Side-chain replacements in a minibinder for a PadR-like regulator

The target is a PadR-like family transcriptional regulator from Atopobiaceae.

Target sequence: MLKQGILGLLNYGDMTGYEIKTIFQQSLNYFWTAQTSQIYRELQSLEKVGWVTSTHVTQKGKPDKKVFSITKDGKEELQRWLREDLQSSVLRIPLLMQTFFRGECSYEENLAFFRRIADNASSFPDGRELAVSAVDAYAAQMGAPEKALFWKFTIEYGKMHDEMLKAWSEKCIKELEEQHECTSH

Starting binder sequence: GFEKVDLDDFPNPKARRLFLAFLAIHYANAGFFRQYHISSDDEEEFEAYAEELKSLTEQLLKELAEAQ

Predicted starting complex, target first:
């Protein structure tokens, strides 16, 4: 996944290793986490197989930097990956595993747990509106409004995930309260 | 933790605007991201990070307006 993410970034334009690392760790980390050493190791691997090239750029008063570019073969690999069937992933949901064992906690502890999830799921309605405005403005200036559609699909996924977490946690709270009231008699 | 973003390391305006656009997407999903990466002990760190993301999103809009 890291290889394909780097190829996707470089399909937008040439970048230094620092720019790739920073964009990946500060924006694409939402989809896929990667350590700094993994990113630079992956760039070396992509260059070795001919999917990426690099050039040295001399900087005044600073160490030289490498600028990376995607090759024709790298663009073909990106397209090959985008046409692959979505493979099943290993499902790892710490929230569900922890929920499964909450019978070991007190009623009050469990209410606090689910209330925090509900509160967090409601945290950023204004952020989405601002983000959509920024993405639309960027895509319009770059002459690529069709690309913004797919970026906004990922924003919508996040919105619906938060809505699901809110509805789920509120349902859990209601059922906990009902059970507690029944056992109080 | 969260790393502070240094835009001076993005002297290429094309790369900087792409970064800011992708960062805006990340900001839109900060709540979703929070569920997987931040404990309650990091509440203040998350709030500072979210405020930085908001500011950088506003900077993108400003830079795009100035380029017109």
């Amino acid at each position: 996944m890291l290889k394909q993410g780097i190829l996707g970034l470089l399909n937008y334009g040439d970048m230094t290793g620092y720019e790739i690392k920073t964009i990946f760790q500060q924006s694409l980390n939402y989809f896929w986490t990667a350590q700094t050493s993994q990113i630079y190791r992956e760039l070396q691997s992509l260059e070795k197989v001919g999917w990426v090239t690099s050039t040295h750029v001399t900087q005044k008063g600073k160490p030289d930097k490498k600028v990376f570019s995607i090759t024709k073969d790298g663009k073909e690999e990106l397209q090959r990956w985008l046409r692959e069937d979505l493979q099943s992933s290993v499902l790892r949901i710490p929230l569900l595993m922890q929920t499964f064992f909450r019978g070991e906690c007190s009623y009050e502890e469990n209410l606090a747990f689910f209330r925090r999830i509900a509160d967090n799921a409601s945290s950023f309605p204004d952020g989405r509106e601002l983000a959509v405005s920024a993405v639309d403005a960027y895509a319009a200036q770059m002459g690529a409004p069709e690309k913004a559609l797919f970026w906004k699909f990922t924003i919508e996924y996040g919105k619906m995930h938060d809505e699901m977490l809110k509805a789920w946690s509120e349902k859990c709270i209601k059922e906990l309260e009902e059970q507690h009231e029944c056992t109080s008699h | 933790g969260f790393e502070k973003v240094d835009l001076d390391d993005f002297p290429n305006p094309k790369a900087r605007r792409l970064f800011l656009a992708f960062l805006a997407i990340h900001y839109a999903n900060a709540g979703f991201f929070r569920q997987y990466h931040i404990s309650s002990d990091d509440e203040e760190e998350f709030e500072a990070y979210a405020e930085e993301l908001k500011s950088l999103t506003e900077q993108l809009l400003k830079e795009l307006a100035e380029a017109q």

All structures and outcomes here are computed predictions, not measurements, and real binding may differ.

What does F33V do to the starting binder? Predicted binding is essentially unchanged. In the binder's first helix, valine rests against target Y30 as phenylalanine does, suggesting that this contact needs no aromatic ring. The starting design remains the current lead.

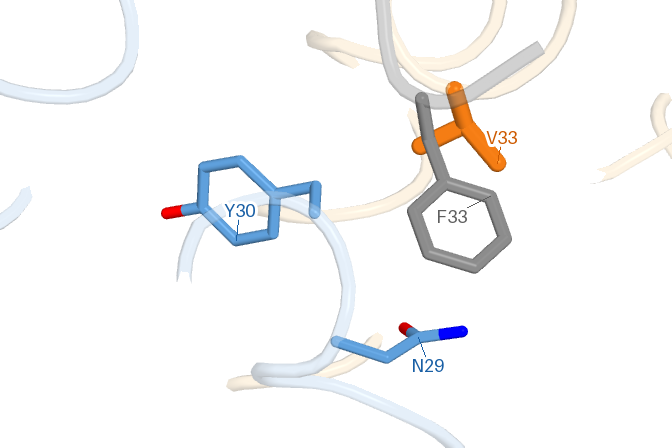
F33V beside target N29 and Y30, with the old side chain in gray, the new one in orange and target residues in blue. Throughout, dashed lines are the polar contacts of just the one model drawn; the description keeps to bonds found in a majority of the models.

How does Y27W/A28Q/N29Y fare? The modelled interface deteriorates. In the current lead, binder Y27 lies against target F124 and G127, A28 against target R128 and I155, and binder N29 hydrogen-bonds to target Y30 and the T154 backbone. With all three enlarged, the binder cannot be placed reliably. Crowding is plausible, but no single replacement can be blamed.

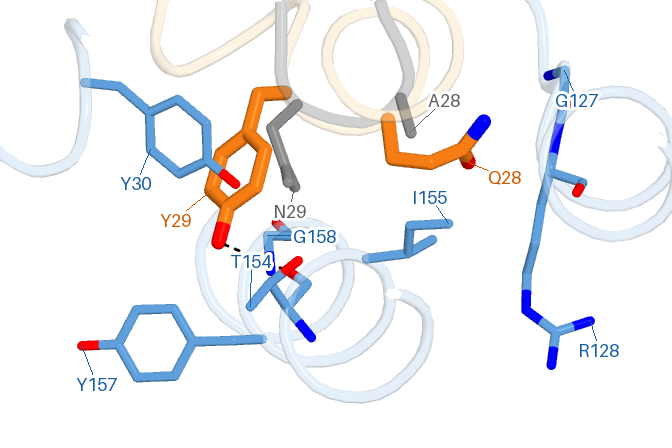
N29Y and A28Q among target Y30, R128, T154, I155 and their neighbours.

What follows from F32Y/H37F/A50S? This round makes little difference to predicted binding. Binder Y32 keeps the ring's contacts with target Y30 and H161 and adds a backbone hydrogen bond to target D162. F37 only grazes target N120, where histidine has no steady partner, and S50 in the second helix loosens alanine's contact with target F124. Small effects may cancel.

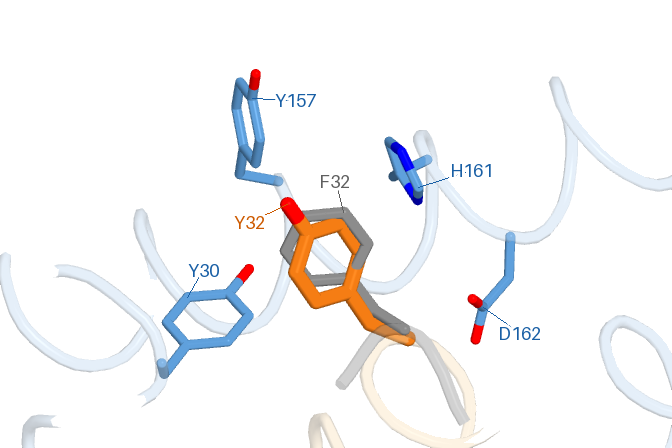
F32Y with target Y30, Y157, H161 and D162.

What happens with A15I, early in the first helix? It is predicted to boost binding. Alanine hardly reaches target E19 and I23, whereas isoleucine settles against target G13, M15 and E19. The larger nonpolar side chain probably fills space that a methyl group leaves open. This variant becomes the current lead.

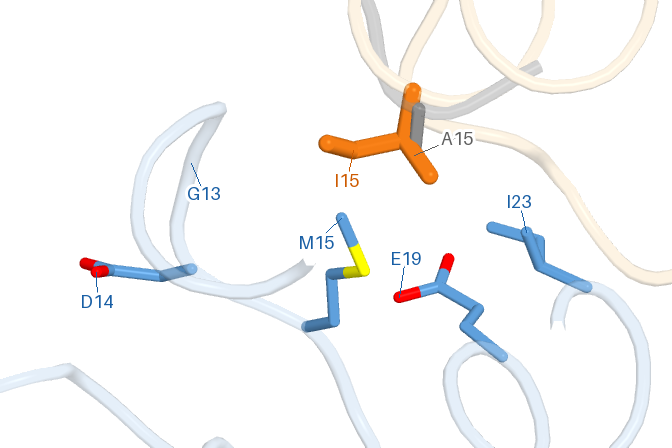
A15I with target G13, D14, M15, E19 and I23.

Does K14S, one position earlier, make a difference? The modelled interface is about as good as before. Lysine's hydrogen bond to the backbone of target Y12 disappears, and serine merely brushes target Y138. That bond appears dispensable, although the current lead keeps K14.

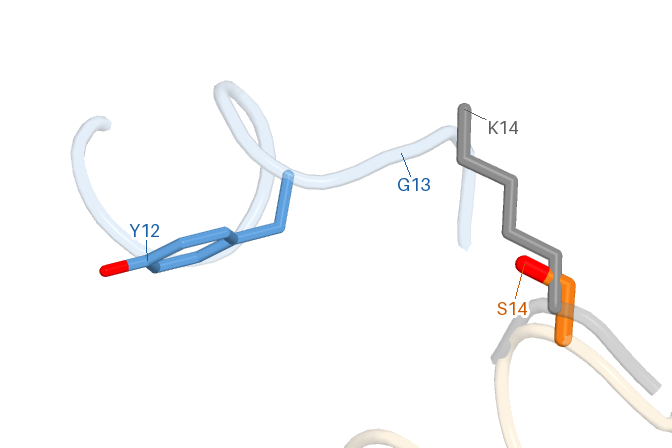
K14S beside target Y12 and G13.

How does I15S compare with the current lead? It is a poorer predicted binder. Serine hydrogen-bonds to target E19 but gives up isoleucine's packing against target G13, M15 and E19. Farther along, binder N29 trades its hydrogen bond to target Y30 for one to the T154 backbone. Since isoleucine outperforms both alanine and serine, nonpolar bulk seems to be what position 15 needs.

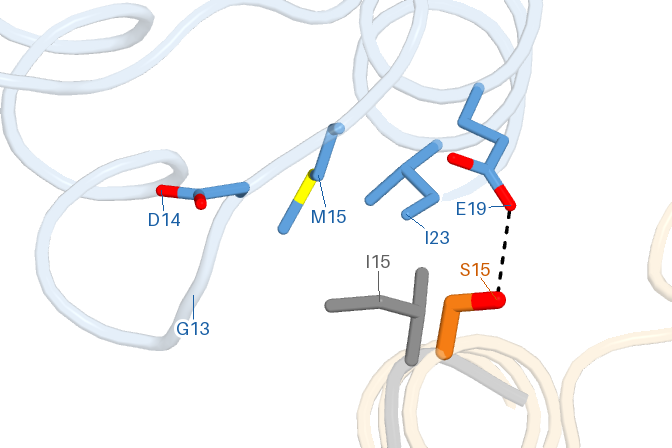
I15S with target G13, D14, M15, E19 and I23.

What is the effect of L23H, midway along the first helix? Predicted binding is reduced. Leucine only skims target Q26 and S27, while histidine presses against Q26 and hydrogen-bonds to its backbone. However, binder F19 loses target T22, and binder F22 loses target I23 and L28. The new bond may come at the expense of how the neighbouring rings sit.

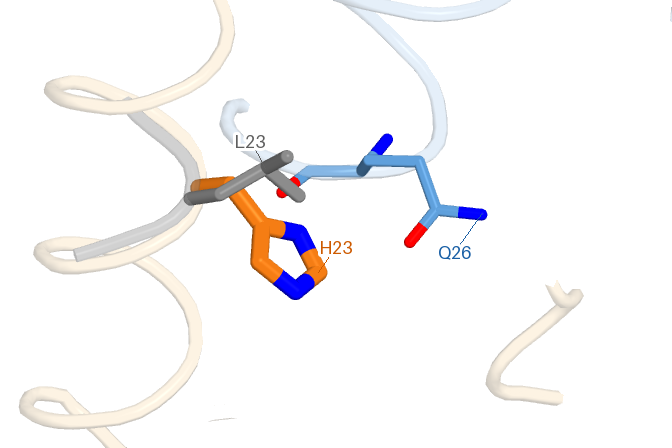
L23H beside target Q26.

What about Q35L, near the end of that helix? Predicted binding stays about level. Glutamine touches target N120 and L165, and leucine retains only L165. A more hydrophobic partner for that target leucine brings no evident advantage, and Q35 stays.

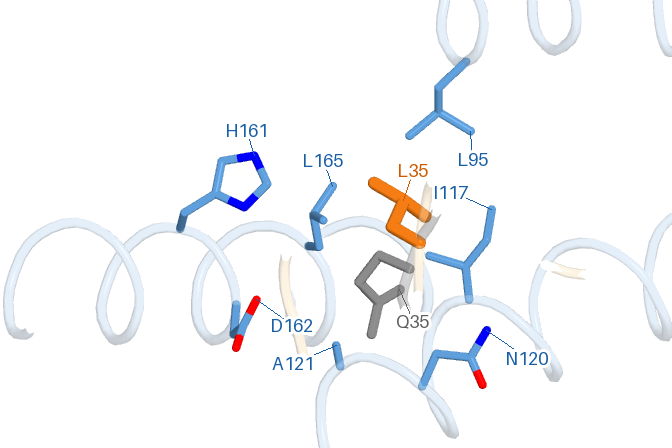
Q35L among target N120, H161, L165 and nearby residues.

How does the design respond to L18D? This replacement is predicted to diminish binding. Leucine lies against target Y12 and Y138. Aspartate exchanges that packing for hydrogen bonding to Y138, and binder F22 loses target L28. A charged group is costly to strip of water, which may explain why it suits this aromatic patch less well.

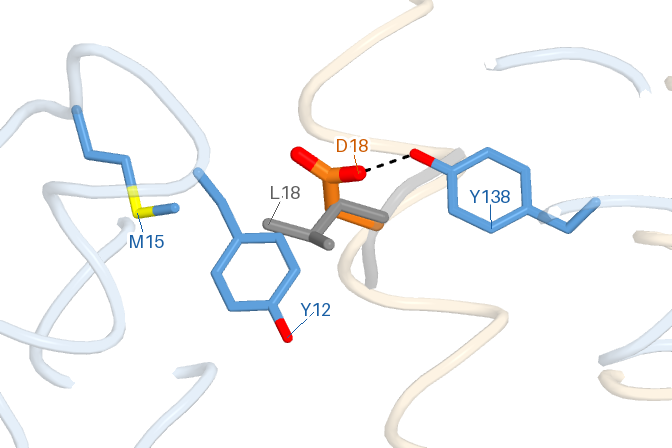
L18D with target Y12, M15 and Y138.

Does Y36W change the picture? The modelled interface neither improves nor deteriorates appreciably. Tyrosine makes only glancing contact with target H161 in the current lead, and tryptophan finds no consistent partner. The bigger ring appears to add no useful surface and is not kept.

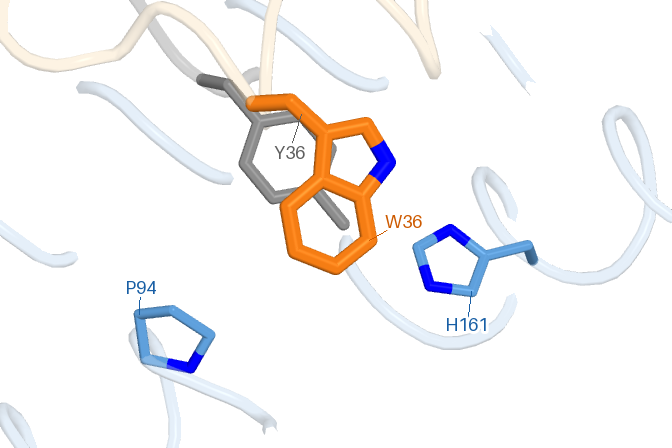
Y36W with target P94 and H161.

What does A21Y bring to the first helix? The result is a poorer predicted binder. Alanine touches target Y138, and tyrosine reaches target A134 and W151 as well. Some contacts form elsewhere, but binder R17 and L18 both lose target Y138, and I15 loses target E19. The large ring probably displaces its neighbours from their partners.

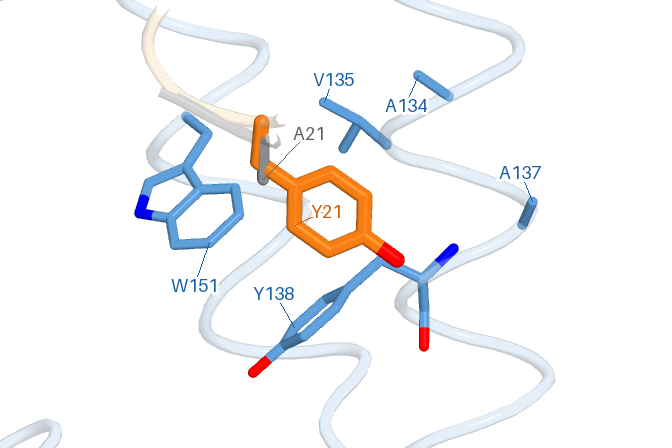
A21Y with target A134, V135, A137, Y138 and W151.

Where does L23A leave the design? The modelled interface improves. Alanine, like leucine, scarcely meets the target, just brushing S27. Elsewhere, binder V5 gains target T22 and Q26, and Y27 gains target A131, while L18 loses target Y138 and F22 loses target I23 and L28. A small side chain may let the binder settle differently, though the contacts do not fully explain the gain. The same F22 losses occur with histidine, so they alone cannot account for that round's outcome. L23A joins A15I in the current lead.

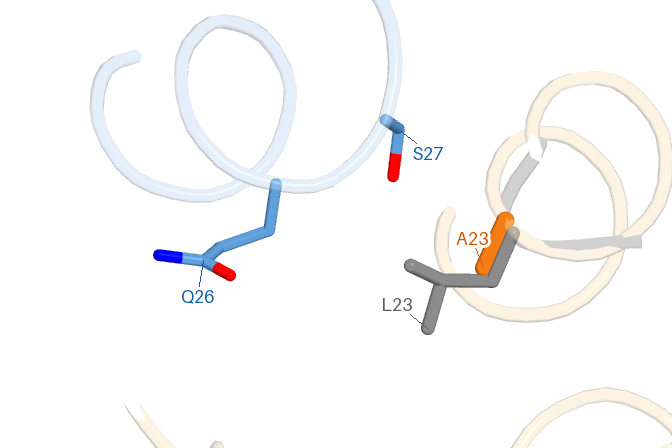
L23A beside target Q26 and S27.

What comes of A21V/H26A/A30M, all in the first helix? Predicted binding is improved. V21 keeps alanine's contact with target Y138 and extends to target V135 and W151. A26 still rests on target S27 and Y30, without histidine's hydrogen bonds to target N29 and the Q26 backbone. M30 meets target F124, as alanine does. Nearby, binder L18 gains target W151, while A28 loses its backbone hydrogen bond to target R128. Valine may fill a hydrophobic hollow too tight for tyrosine, but this round cannot assign credit to one replacement. All three enter the current lead.

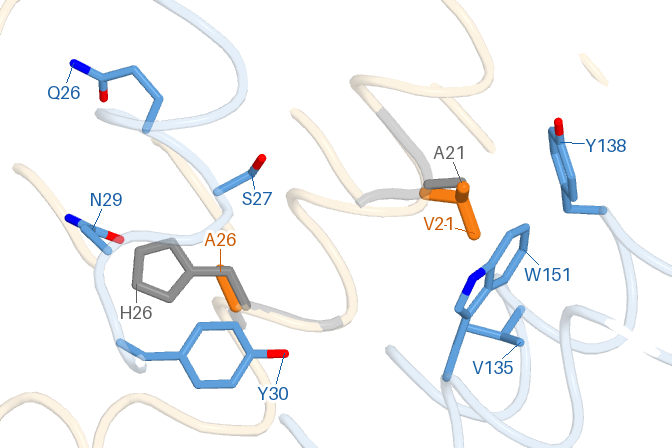
H26A and A21V with target Q26, S27, N29, Y30, V135, Y138 and W151.

Does D9L matter, in the loop before the first helix? It leaves predicted binding much as it is. Aspartate both touches and hydrogen-bonds to target Y18, and leucine keeps only the packing. Binder D6 and F10 pick up contacts with Y18, perhaps compensating, while others lapse, including that of V21 with target V135.

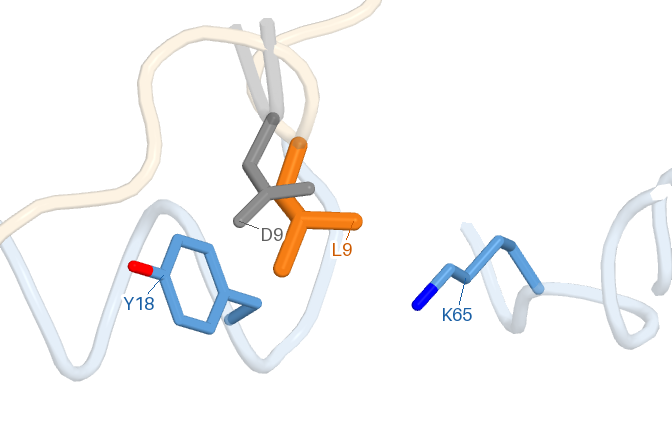
D9L with target Y18 and K65.

And D9V at the same position? This is a comparable predicted binder too. Valine contacts target Y18 and E19 without aspartate's hydrogen bond, and binder I15 loses target E19, among other shifts. Together, the two rounds suggest that position 9 needs neither the charge nor the bond. D9 remains in the current lead.

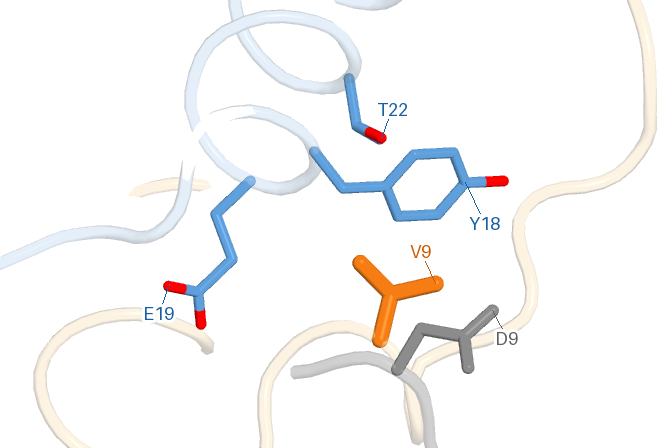
D9V with target Y18, E19 and T22.

What does S40Q do in the loop between the helices? Predicted binding holds steady. Serine has no lasting target contact, whereas the longer glutamine lies against target R116 and hydrogen-bonds to it. Competition from water and the cost of ordering a flexible side chain may offset the bond. S40 is retained.

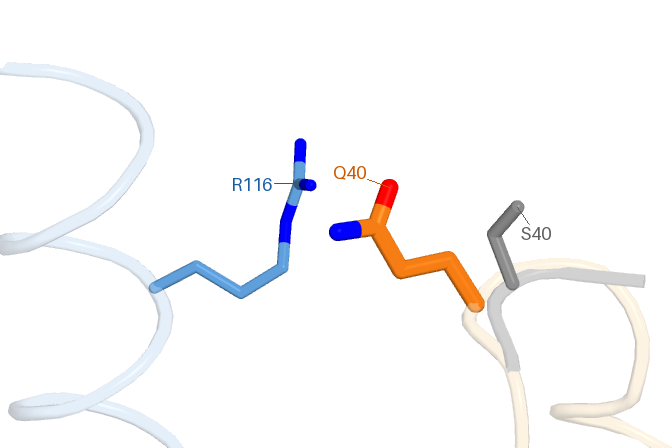
S40Q beside target R116.

How does V21P turn out? The modelled interface deteriorates sharply. Proline touches the same target residues as valine, V135, Y138 and W151, so its partners do not explain the drop. It lacks a backbone amide hydrogen, however, and tends to bend a helix. Such distortion would fit the shifts around it, including binder L18 losing target W151 and F19 losing target S27.

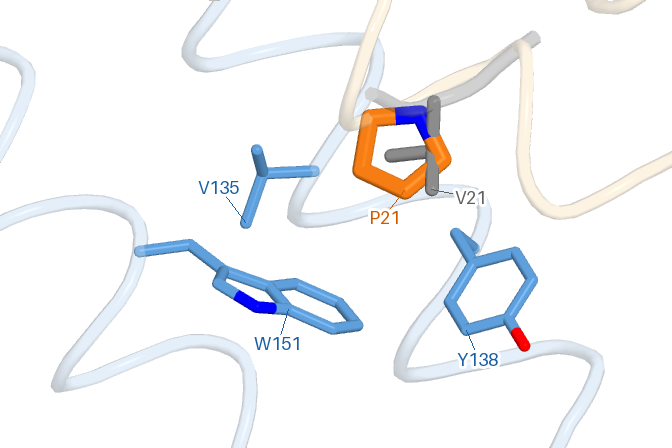
V21P with target V135, Y138 and W151.

The best design overall carries A15I/A21V/L23A/H26A/A30M. It is a far better predicted binder than the start, with a confidently modelled interface.

Its sequence: GFEKVDLDDFPNPKIRRLFLVFAAIAYANMGFFRQYHISSDDEEEFEAYAEELKSLTEQLLKELAEAQ

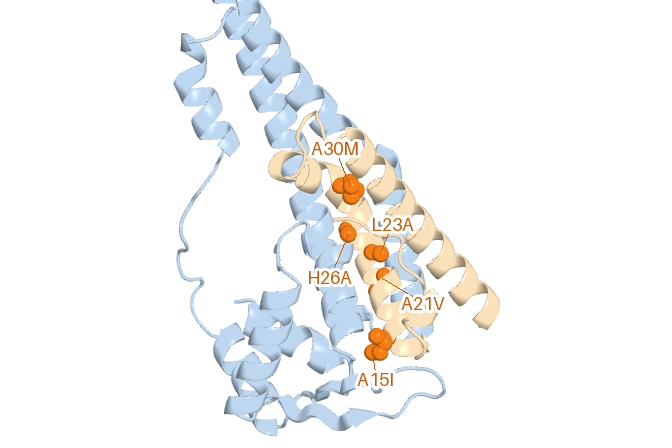
The whole final complex, with the target in pale blue, the binder in pale orange and side chains that differ from the start as orange spheres.

For this target, the predictions favor an unbroken first helix with a closely fitted, largely hydrophobic face. They prefer isoleucine at binder position 15, against target G13, M15 and E19, and leucine at 18, against target Y12 and W151. Alanine does best of the residues tried at 23, and valine at 21 does well in combination with A26 and M30. Binder F19, F22 and I25 pack at the heart of the modelled interface, with support from L60, L61 and L64 in the second helix, although none of these is varied. Binder positions 9, 14, 33, 35, 36 and 40 tolerate the replacements tried without clear benefit.

The predictions disfavor serine at binder position 15, aspartate at 18, histidine at 23, enlarging 27 to 29 together, and tyrosine or especially proline at 21. An added hydrogen bond is no assurance of better predicted binding here, and nonpolar side chains sized to the available space generally fare best.